The binder, a nanobody, covers a mostly helical surface of a DUF6455 domain-containing protein from Hoeflea, where hydrophobic side chains lie beside a run of acidic ones. All structures and binding outcomes described here are computed predictions, not measurements.

Target sequence: MSVLNIFSRLTNRADLMDDMMDKLGVSEEMHQMPDHAGVLRRAANRCLSCEKPDSCQQWLNTEISPSEAPYFCKNHDLFERVIEKINAKSPAA

Starting nanobody: EVQVVESGGGLVQPGGSLRLSCAASGFTLDLDTRAMAWYRQAPGNQHERVAIINKKGNAFYPDSVKGRFTISRDNAKNTGYLQMNSLKSEDTAVYYCARSLISFIVDDDLVYWGQGTQVTVSS

The predicted pose of the binder on its target:
């Protein structure tokens, strides 16, 4: 895989991750947390190694108001922890 | 070669407004539609990110400037902006624009910085 192909893959995977964060409602918290750049870098690297980008795109296209990241997502545990932080700030919605 | 140049800084009274501009050139294709951010650094302090706008146009701000600063961009002109209202003496700093090749600001090799523009809020 050439350097240009890895860069294109990274930019595409970063776009999918950004869409996932928006869909899950975690974007504001993830941009405000300490070490947000490091957290986002590590999450993007997990997406770069992901073998299911088409499944991710399909999930993003079909889910309307998901309460949980898809089971195949390598960032599933990260996103769930952020969702738990958000819910703890407003525990009785 | 990618170049990022900030402008619009200056001296302003407390309560005043300034609009900073961040011009970019040398990007190929639509890379300049990715994430953009504004940082500031006052003497003796570390860099503080005061605004970020992602590829979709969603913006995020720390509490210190929320409601007073607005980040925006005009992709047709390859230019980003920071509108700063209700300026306080604490906002005095050199302001830097950061432009990213991907949807968020992560690492040195994917981020281009300008040289900075001075904002001074003083009566």
């Amino acid at each position: 895989m050439s350097v240009l192909n890895i860069f294109s893959r990274l930019t595409n995977r970063a776009d999918l991750m950004d869409d996932m964060m928006d869909k899950l409602g975690v974007s504001e918290e993830m941009h405000q947390m300490p070490d947000h750049a490091g957290v986002l870098r590590r999450a993007a690297n997990r997406c770069l190694s992901c073998e299911k980008p088409d499944s991710c795109q399909q999930w993003l296209n079909t889910e309307i108001s998901p309460s949980e990241a898809p089971y195949f997502c390598k960032n599933h545990d990260l996103f769930e922890r952020v969702i738990e932080k958000i819910n703890a700030k407003s525990p009785a919605a | 070669e990618v170049q990022v140049v900030e402008s619009g800084g200056g001296l302003v009274q407390p309560g005043g407004s300034l609009r900073l501009s961040c011009a970019a050139s040398g990007f190929t294709l639509d890379l300049d539609t990715r994430a953009m951010a504004w940082y500031r650094q006052a003497p003796g302090n570390q860099h503080e990110r005061v605004a970020i706008i992602n590829k979709k146009g969603n913006a995020f701000y720390p509490d210190s400037v929320k409601g007073r600063f607005t980040i925006s961009r005009d992709n047709a002109k390859n230019t980003g902006y920071l509108q700063m209202n209700s300026l306080k003496s604490e906002d005095t700093a050199v302001y830097y624009c950061a432009r990213s090749l991907i949807s968020f600001i992560v690492d040195d090799d994917l981020v281009y910085w300008g040289q900075g523009t001075q904002v001074t809020v003083s009566s």

Numbering runs sequentially along each chain and follows no antibody scheme. The target's hydrophobic patch includes F7, L10, A14, M17, M21, L40 and A44, and its acidic run includes D15, D18, D19 and D22. Each candidate is made from, and compared with, the best design so far, called the template.

## Candidate 1

L101→E and D107→T alter CDR3 residues that rest against target F7 and R41, respectively. The candidate ranks lower and cannot be placed reliably on the target. Losing the acid beside R41 may hurt, but neither substitution is tested alone.

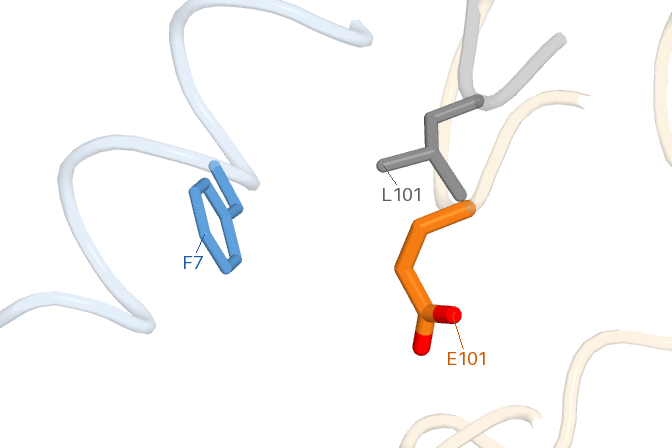
L101→E beside target F7, with the old side chain gray, the new one orange and target residues blue. Only one of the repeated predictions is pictured each time, with dashes for its possible hydrogen bonds; the text goes by what most predictions agree on, which may be fewer bonds.

## Candidate 2

L101→E, next to target F7, now accompanies K56→N and V106→L. Binder K56 forms salt bridges with target D19 and D22, while V106 touches target L40 and R41. Predicted binding is essentially unchanged, so the template stays. N56 hydrogen-bonds to the same acids, E101 still meets F7, and L106 keeps only R41. Rearranged polar contacts in CDR2 may offset the losses.

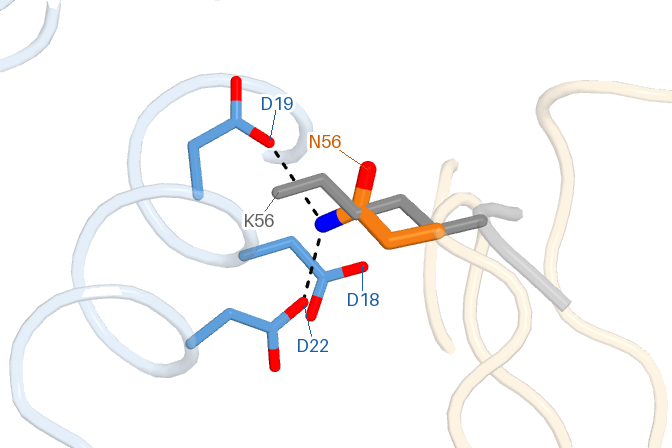
K56→N near target D18, D19 and D22.

## Candidate 3

In CDR2, N58→L replaces a residue that grazes target D22, and F60→D removes a ring lying on target S27, E28 and H31. The pair is predicted to impair binding. No dependable binding mode emerges, perhaps because aspartate gives up the ring's packing and brings negative charge near E28.

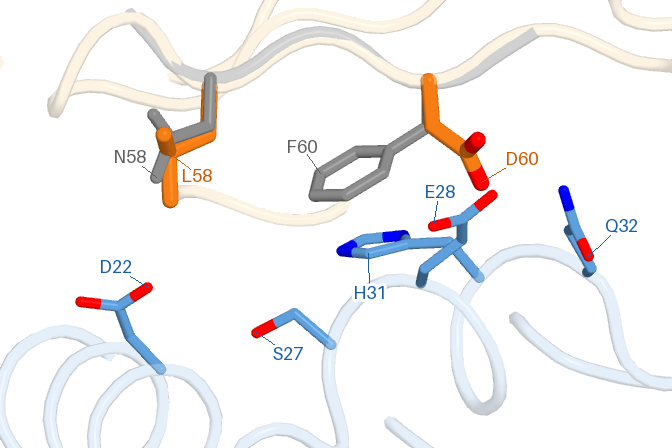
F60→D and N58→L, overlaid on the template's pose, with target D22, S27, E28, H31 and Q32.

## Candidate 4

F60→E replaces the same ring, alongside I52→L and I105→F, where the isoleucines brush target H31 and A37, respectively. This candidate ranks lower, and its placement is uncertain. Repulsion from target E28 is plausible, though the other substitutions could contribute.

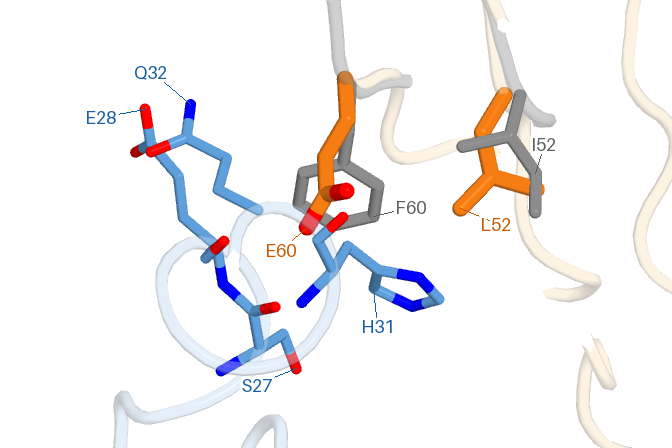
F60→E and I52→L, overlaid on the template's pose, with target S27, E28, H31 and Q32.

## Candidate 5

N58→D and F60→R revisit the positions by target D22 and H31, while I102→D replaces a side chain packed against target T11 and A14. The combination ranks lower, with no trustworthy complex to inspect. Burying a charge at binder position 102 is one likely cost.

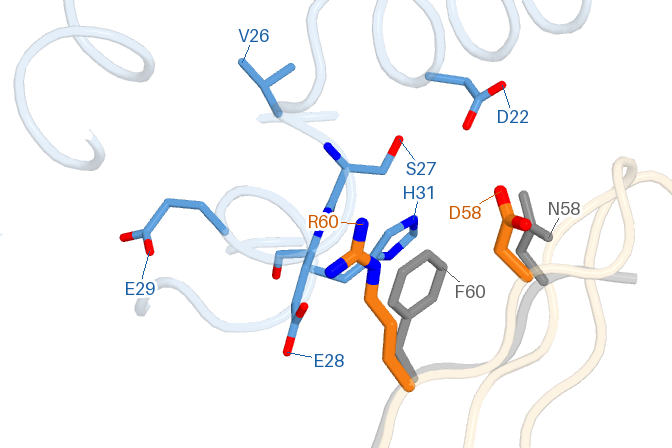
F60→R and N58→D, overlaid on the template's pose, with target D22, V26, S27, E28, E29 and H31.

## Candidate 6

N54→I replaces a hydrogen-bond partner of target D18, and I102→P changes the residue on target T11 and A14. Together they are predicted to impair binding. The interface is unresolved, but proline may distort CDR3 by restricting its backbone.

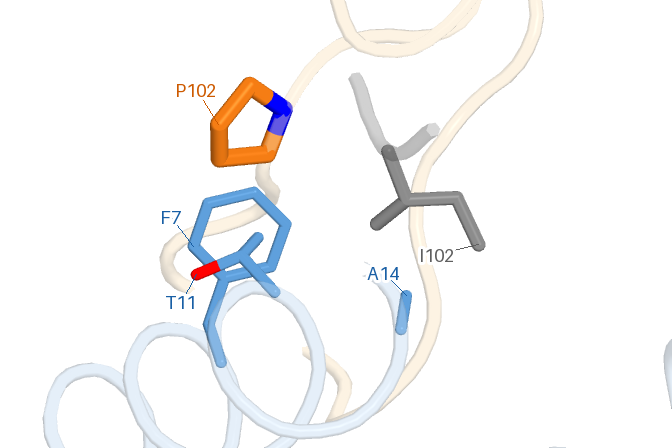
I102→P, overlaid on the template's pose, with target F7, T11 and A14.

## Candidate 7

F60→Y adds a hydroxyl to the ring on target S27, E28 and H31. I102→L reshapes the side chain on target T11 and A14, and V111→T changes a residue without a lasting contact. The candidate ranks higher and becomes the template. Y60 keeps the ring's packing and hydrogen-bonds to target D22, while L102 also reaches target L10. Elsewhere, binder Y39 hydrogen-bonds to target H36, and binder D107 meets target A37, though close to the like-charged D35. A closer fit at 60 and 102 probably helps, but the credit cannot be divided.

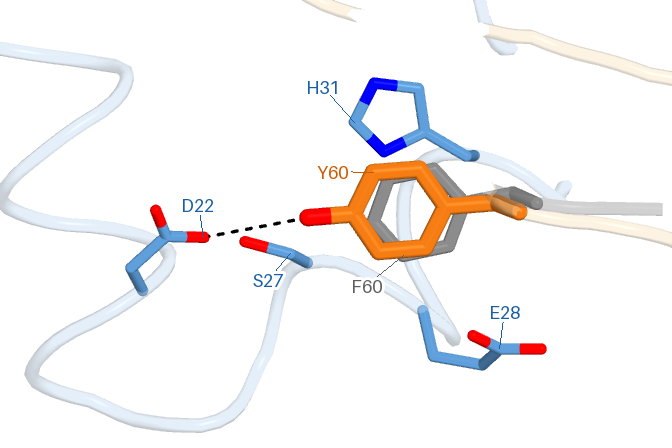
F60→Y with target D22, S27, E28 and H31.

## Candidate 8

Y61→T changes a residue skimming target E28 and Q32, and F104→Y modifies a ring seated among target A14, M17, D18, L40 and A44. The result ranks far lower and has no reliable docking position. This largely nonpolar pocket may leave a hydroxyl without a suitable partner.

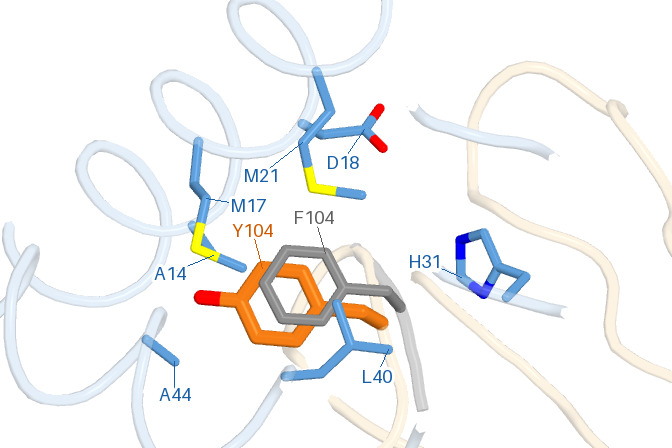
F104→Y among target A14, M17, D18, M21, H31, L40 and A44.

## Candidate 9

Y61→D alters the light contact with target E28 and Q32, while L102→I restores isoleucine where leucine touches target L10, T11 and A14. The pair ranks lower. D61 makes a backbone hydrogen bond with Q32 and binder L110 gains L10, but I102 loses T11. Branching close to the backbone may fit less well here.

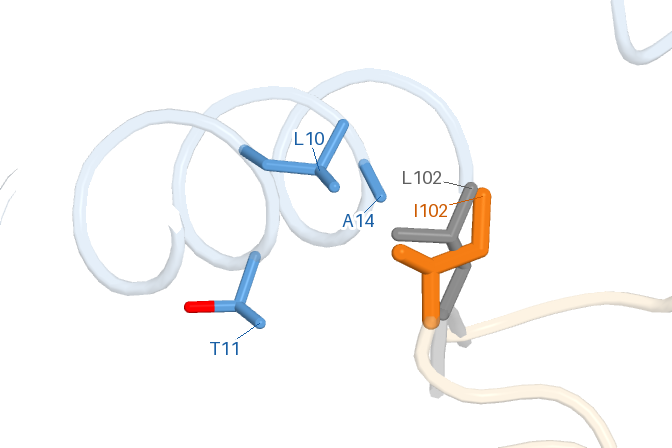
L102→I with target L10, T11 and A14.

## Candidate 10

Y60→K removes the tyrosine that bonds to target D22 and covers S27, E28 and H31. I105→V shortens a side chain at the fringe of target A37 and L40. These are predicted to impair binding severely, leaving the nanobody's position uncertain. Lysine's charge suits the nearby acids but probably cannot replace a flat ring.

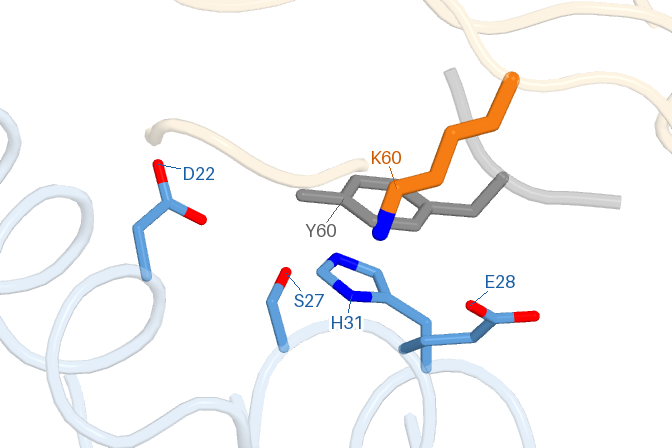
Y60→K with target D22, S27, E28 and H31.

## Candidate 11

V106→I enlarges the residue on target L40 and R41, and L110→K replaces one lightly touching target F7 and L10. The candidate ranks lower. K110 lies against L10, while I106 retains only R41. Binder Y39, L102 and F104 also lose contacts, suggesting that the interface shifts.

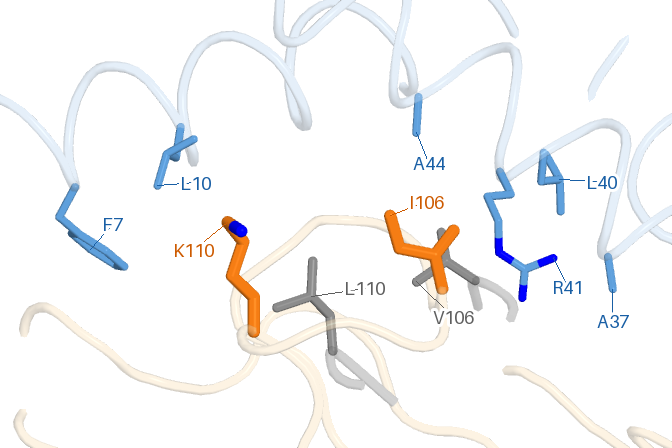
V106→I and L110→K with target F7, L10, A37, L40, R41 and A44.

## Candidate 12

Y60→T replaces the tyrosine spanning target D22, S27, E28 and H31, and V106→L changes the contact with target L40 and R41. This design ranks far lower, without a well-defined complex. Since candidate 2 tolerates V106→L, the missing ring is the likelier cause.

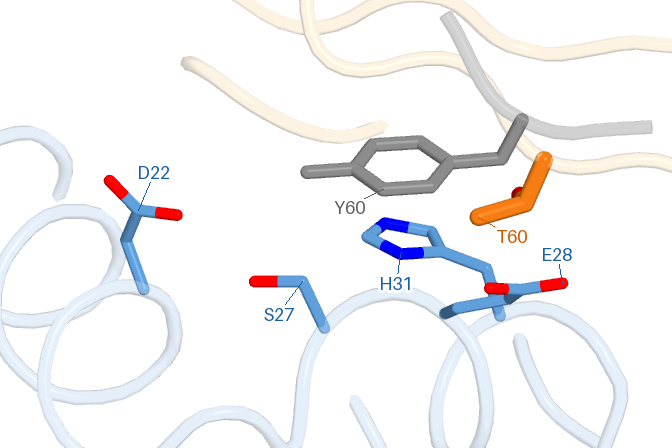
Y60→T with target D22, S27, E28 and H31.

## Candidate 13

N54→A trims a residue hydrogen-bonded to target D18, and D108→S trims one resting on target R41. The pair is predicted to improve binding, and both enter the template. A54 only grazes target H31, S108 hardly reaches R41, binder R49 gains packing on target Q32, and binder F104 loses D18. These contacts do not readily explain the gain.

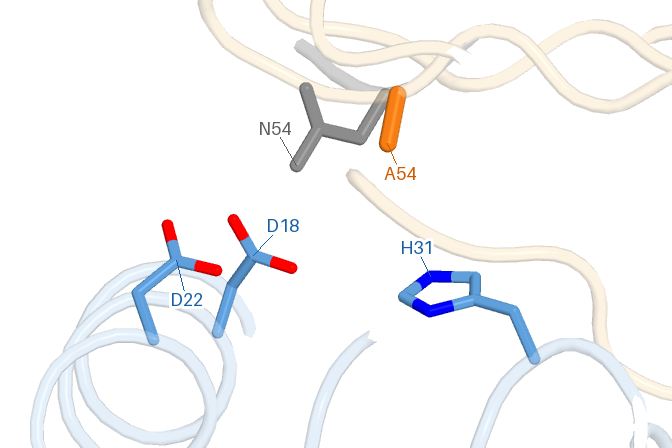
N54→A near target D18, D22 and H31.

## Candidate 14

T33→S changes a CDR1 residue with no stable contact. It comes with L102→V, over target L10, T11 and A14, and V106→L, over target L40 and R41. The candidate ranks far lower. V102 loses T11, while L106 keeps both partners. Binder R34 gains a salt bridge with target D15, but binder Y39 loses packing on target H36, and D107 its backbone bond to target A37. Valine may be too short to seat CDR3 well.

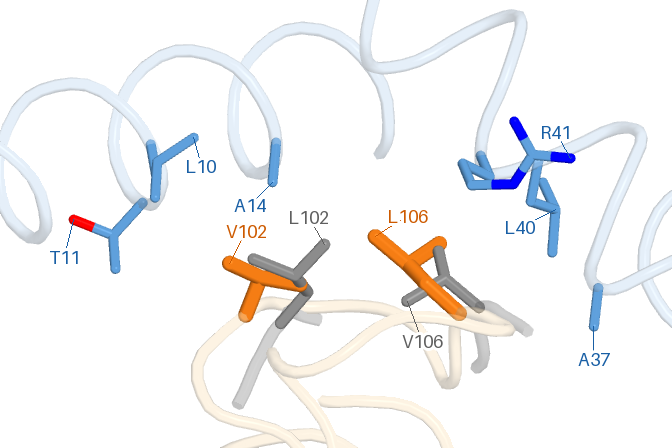
L102→V and V106→L with target L10, T11, A14, A37, L40 and R41.

## Candidate 15

R34→L replaces a residue just reaching target F7 and T11, and F104→Y alters the ring among target A14, M17, L40 and A44. They are predicted to impair binding greatly, and no clear binding mode remains. The parallel with candidate 8 points to the hydroxyl, although neither isolates it.

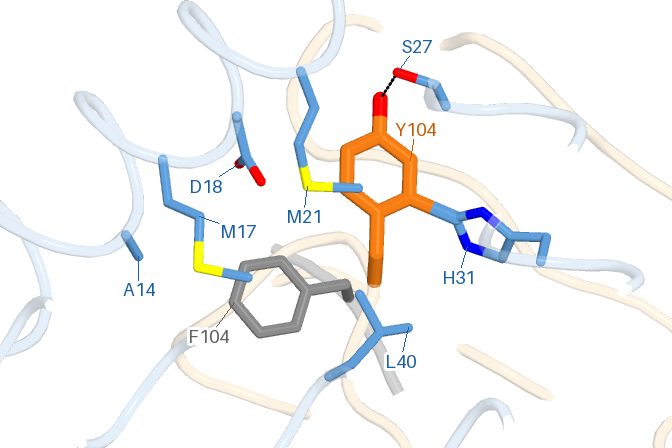
F104→Y among target A14, M17, D18, M21, S27, H31 and L40.

## Candidate 16

K55→R exchanges a lysine salt-bridged to target D19, and L101→V shortens the residue on target F7. The candidate ranks far higher and becomes the template. V101 keeps F7, while R55 forms salt bridges with target D15, D18 and D19 and hydrogen-bonds to the D15 backbone. Arginine's broad guanidinium group can span neighboring acids, which probably explains the gain, though valine may contribute.

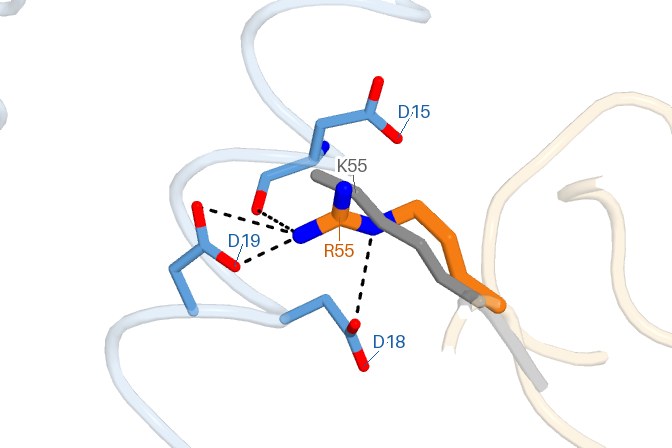
K55→R with target D15, D18 and D19.

## What the target wants

Candidate 16 is the best design overall and ranks far higher than the start, with a confidently predicted interface. It carries N54→A, K55→R, F60→Y, L101→V, I102→L and V111→T.

Final nanobody: EVQVVESGGGLVQPGGSLRLSCAASGFTLDLDTRAMAWYRQAPGNQHERVAIIARKGNAYYPDSVKGRFTISRDNAKNTGYLQMNSLKSEDTAVYYCARSVLSFIVDSDLTYWGQGTQVTVSS

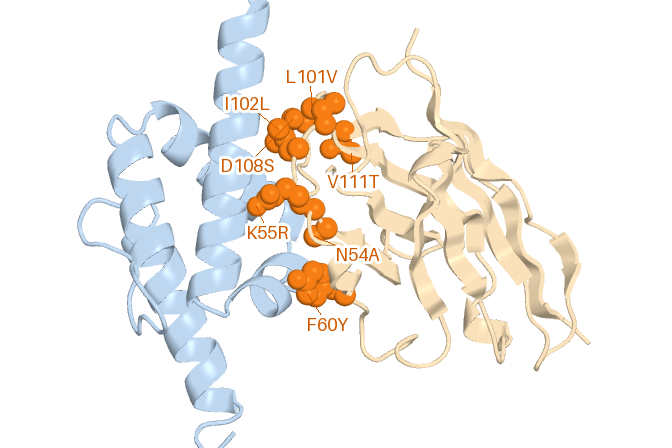
The final complex, with the target pale blue, the binder pale orange and side chains that differ from the start as orange spheres.

The predictions favor a hydrophobic CDR3 against the target's nonpolar patch: phenylalanine at 104 in the pocket of A14, M17, M21, L40 and A44, leucine at 102 across L10, T11 and A14, and valine at 106 on L40 and R41. Binder position 101, beside target F7, appears more permissive.

In CDR2, they favor arginine at 55 facing the acidic run, supported by lysine or a hydrogen-bond donor at 56, and an aromatic ring at 60 over target S27, E28 and H31. The binder's framework extends the interface, with Y39 and R49 against target H36 and K66 paired with target E28.

The predictions argue against a nonaromatic residue at 60, tyrosine at 104, and aspartate, proline or valine at 102. Because every candidate combines substitutions, these preferences for single positions remain inferences.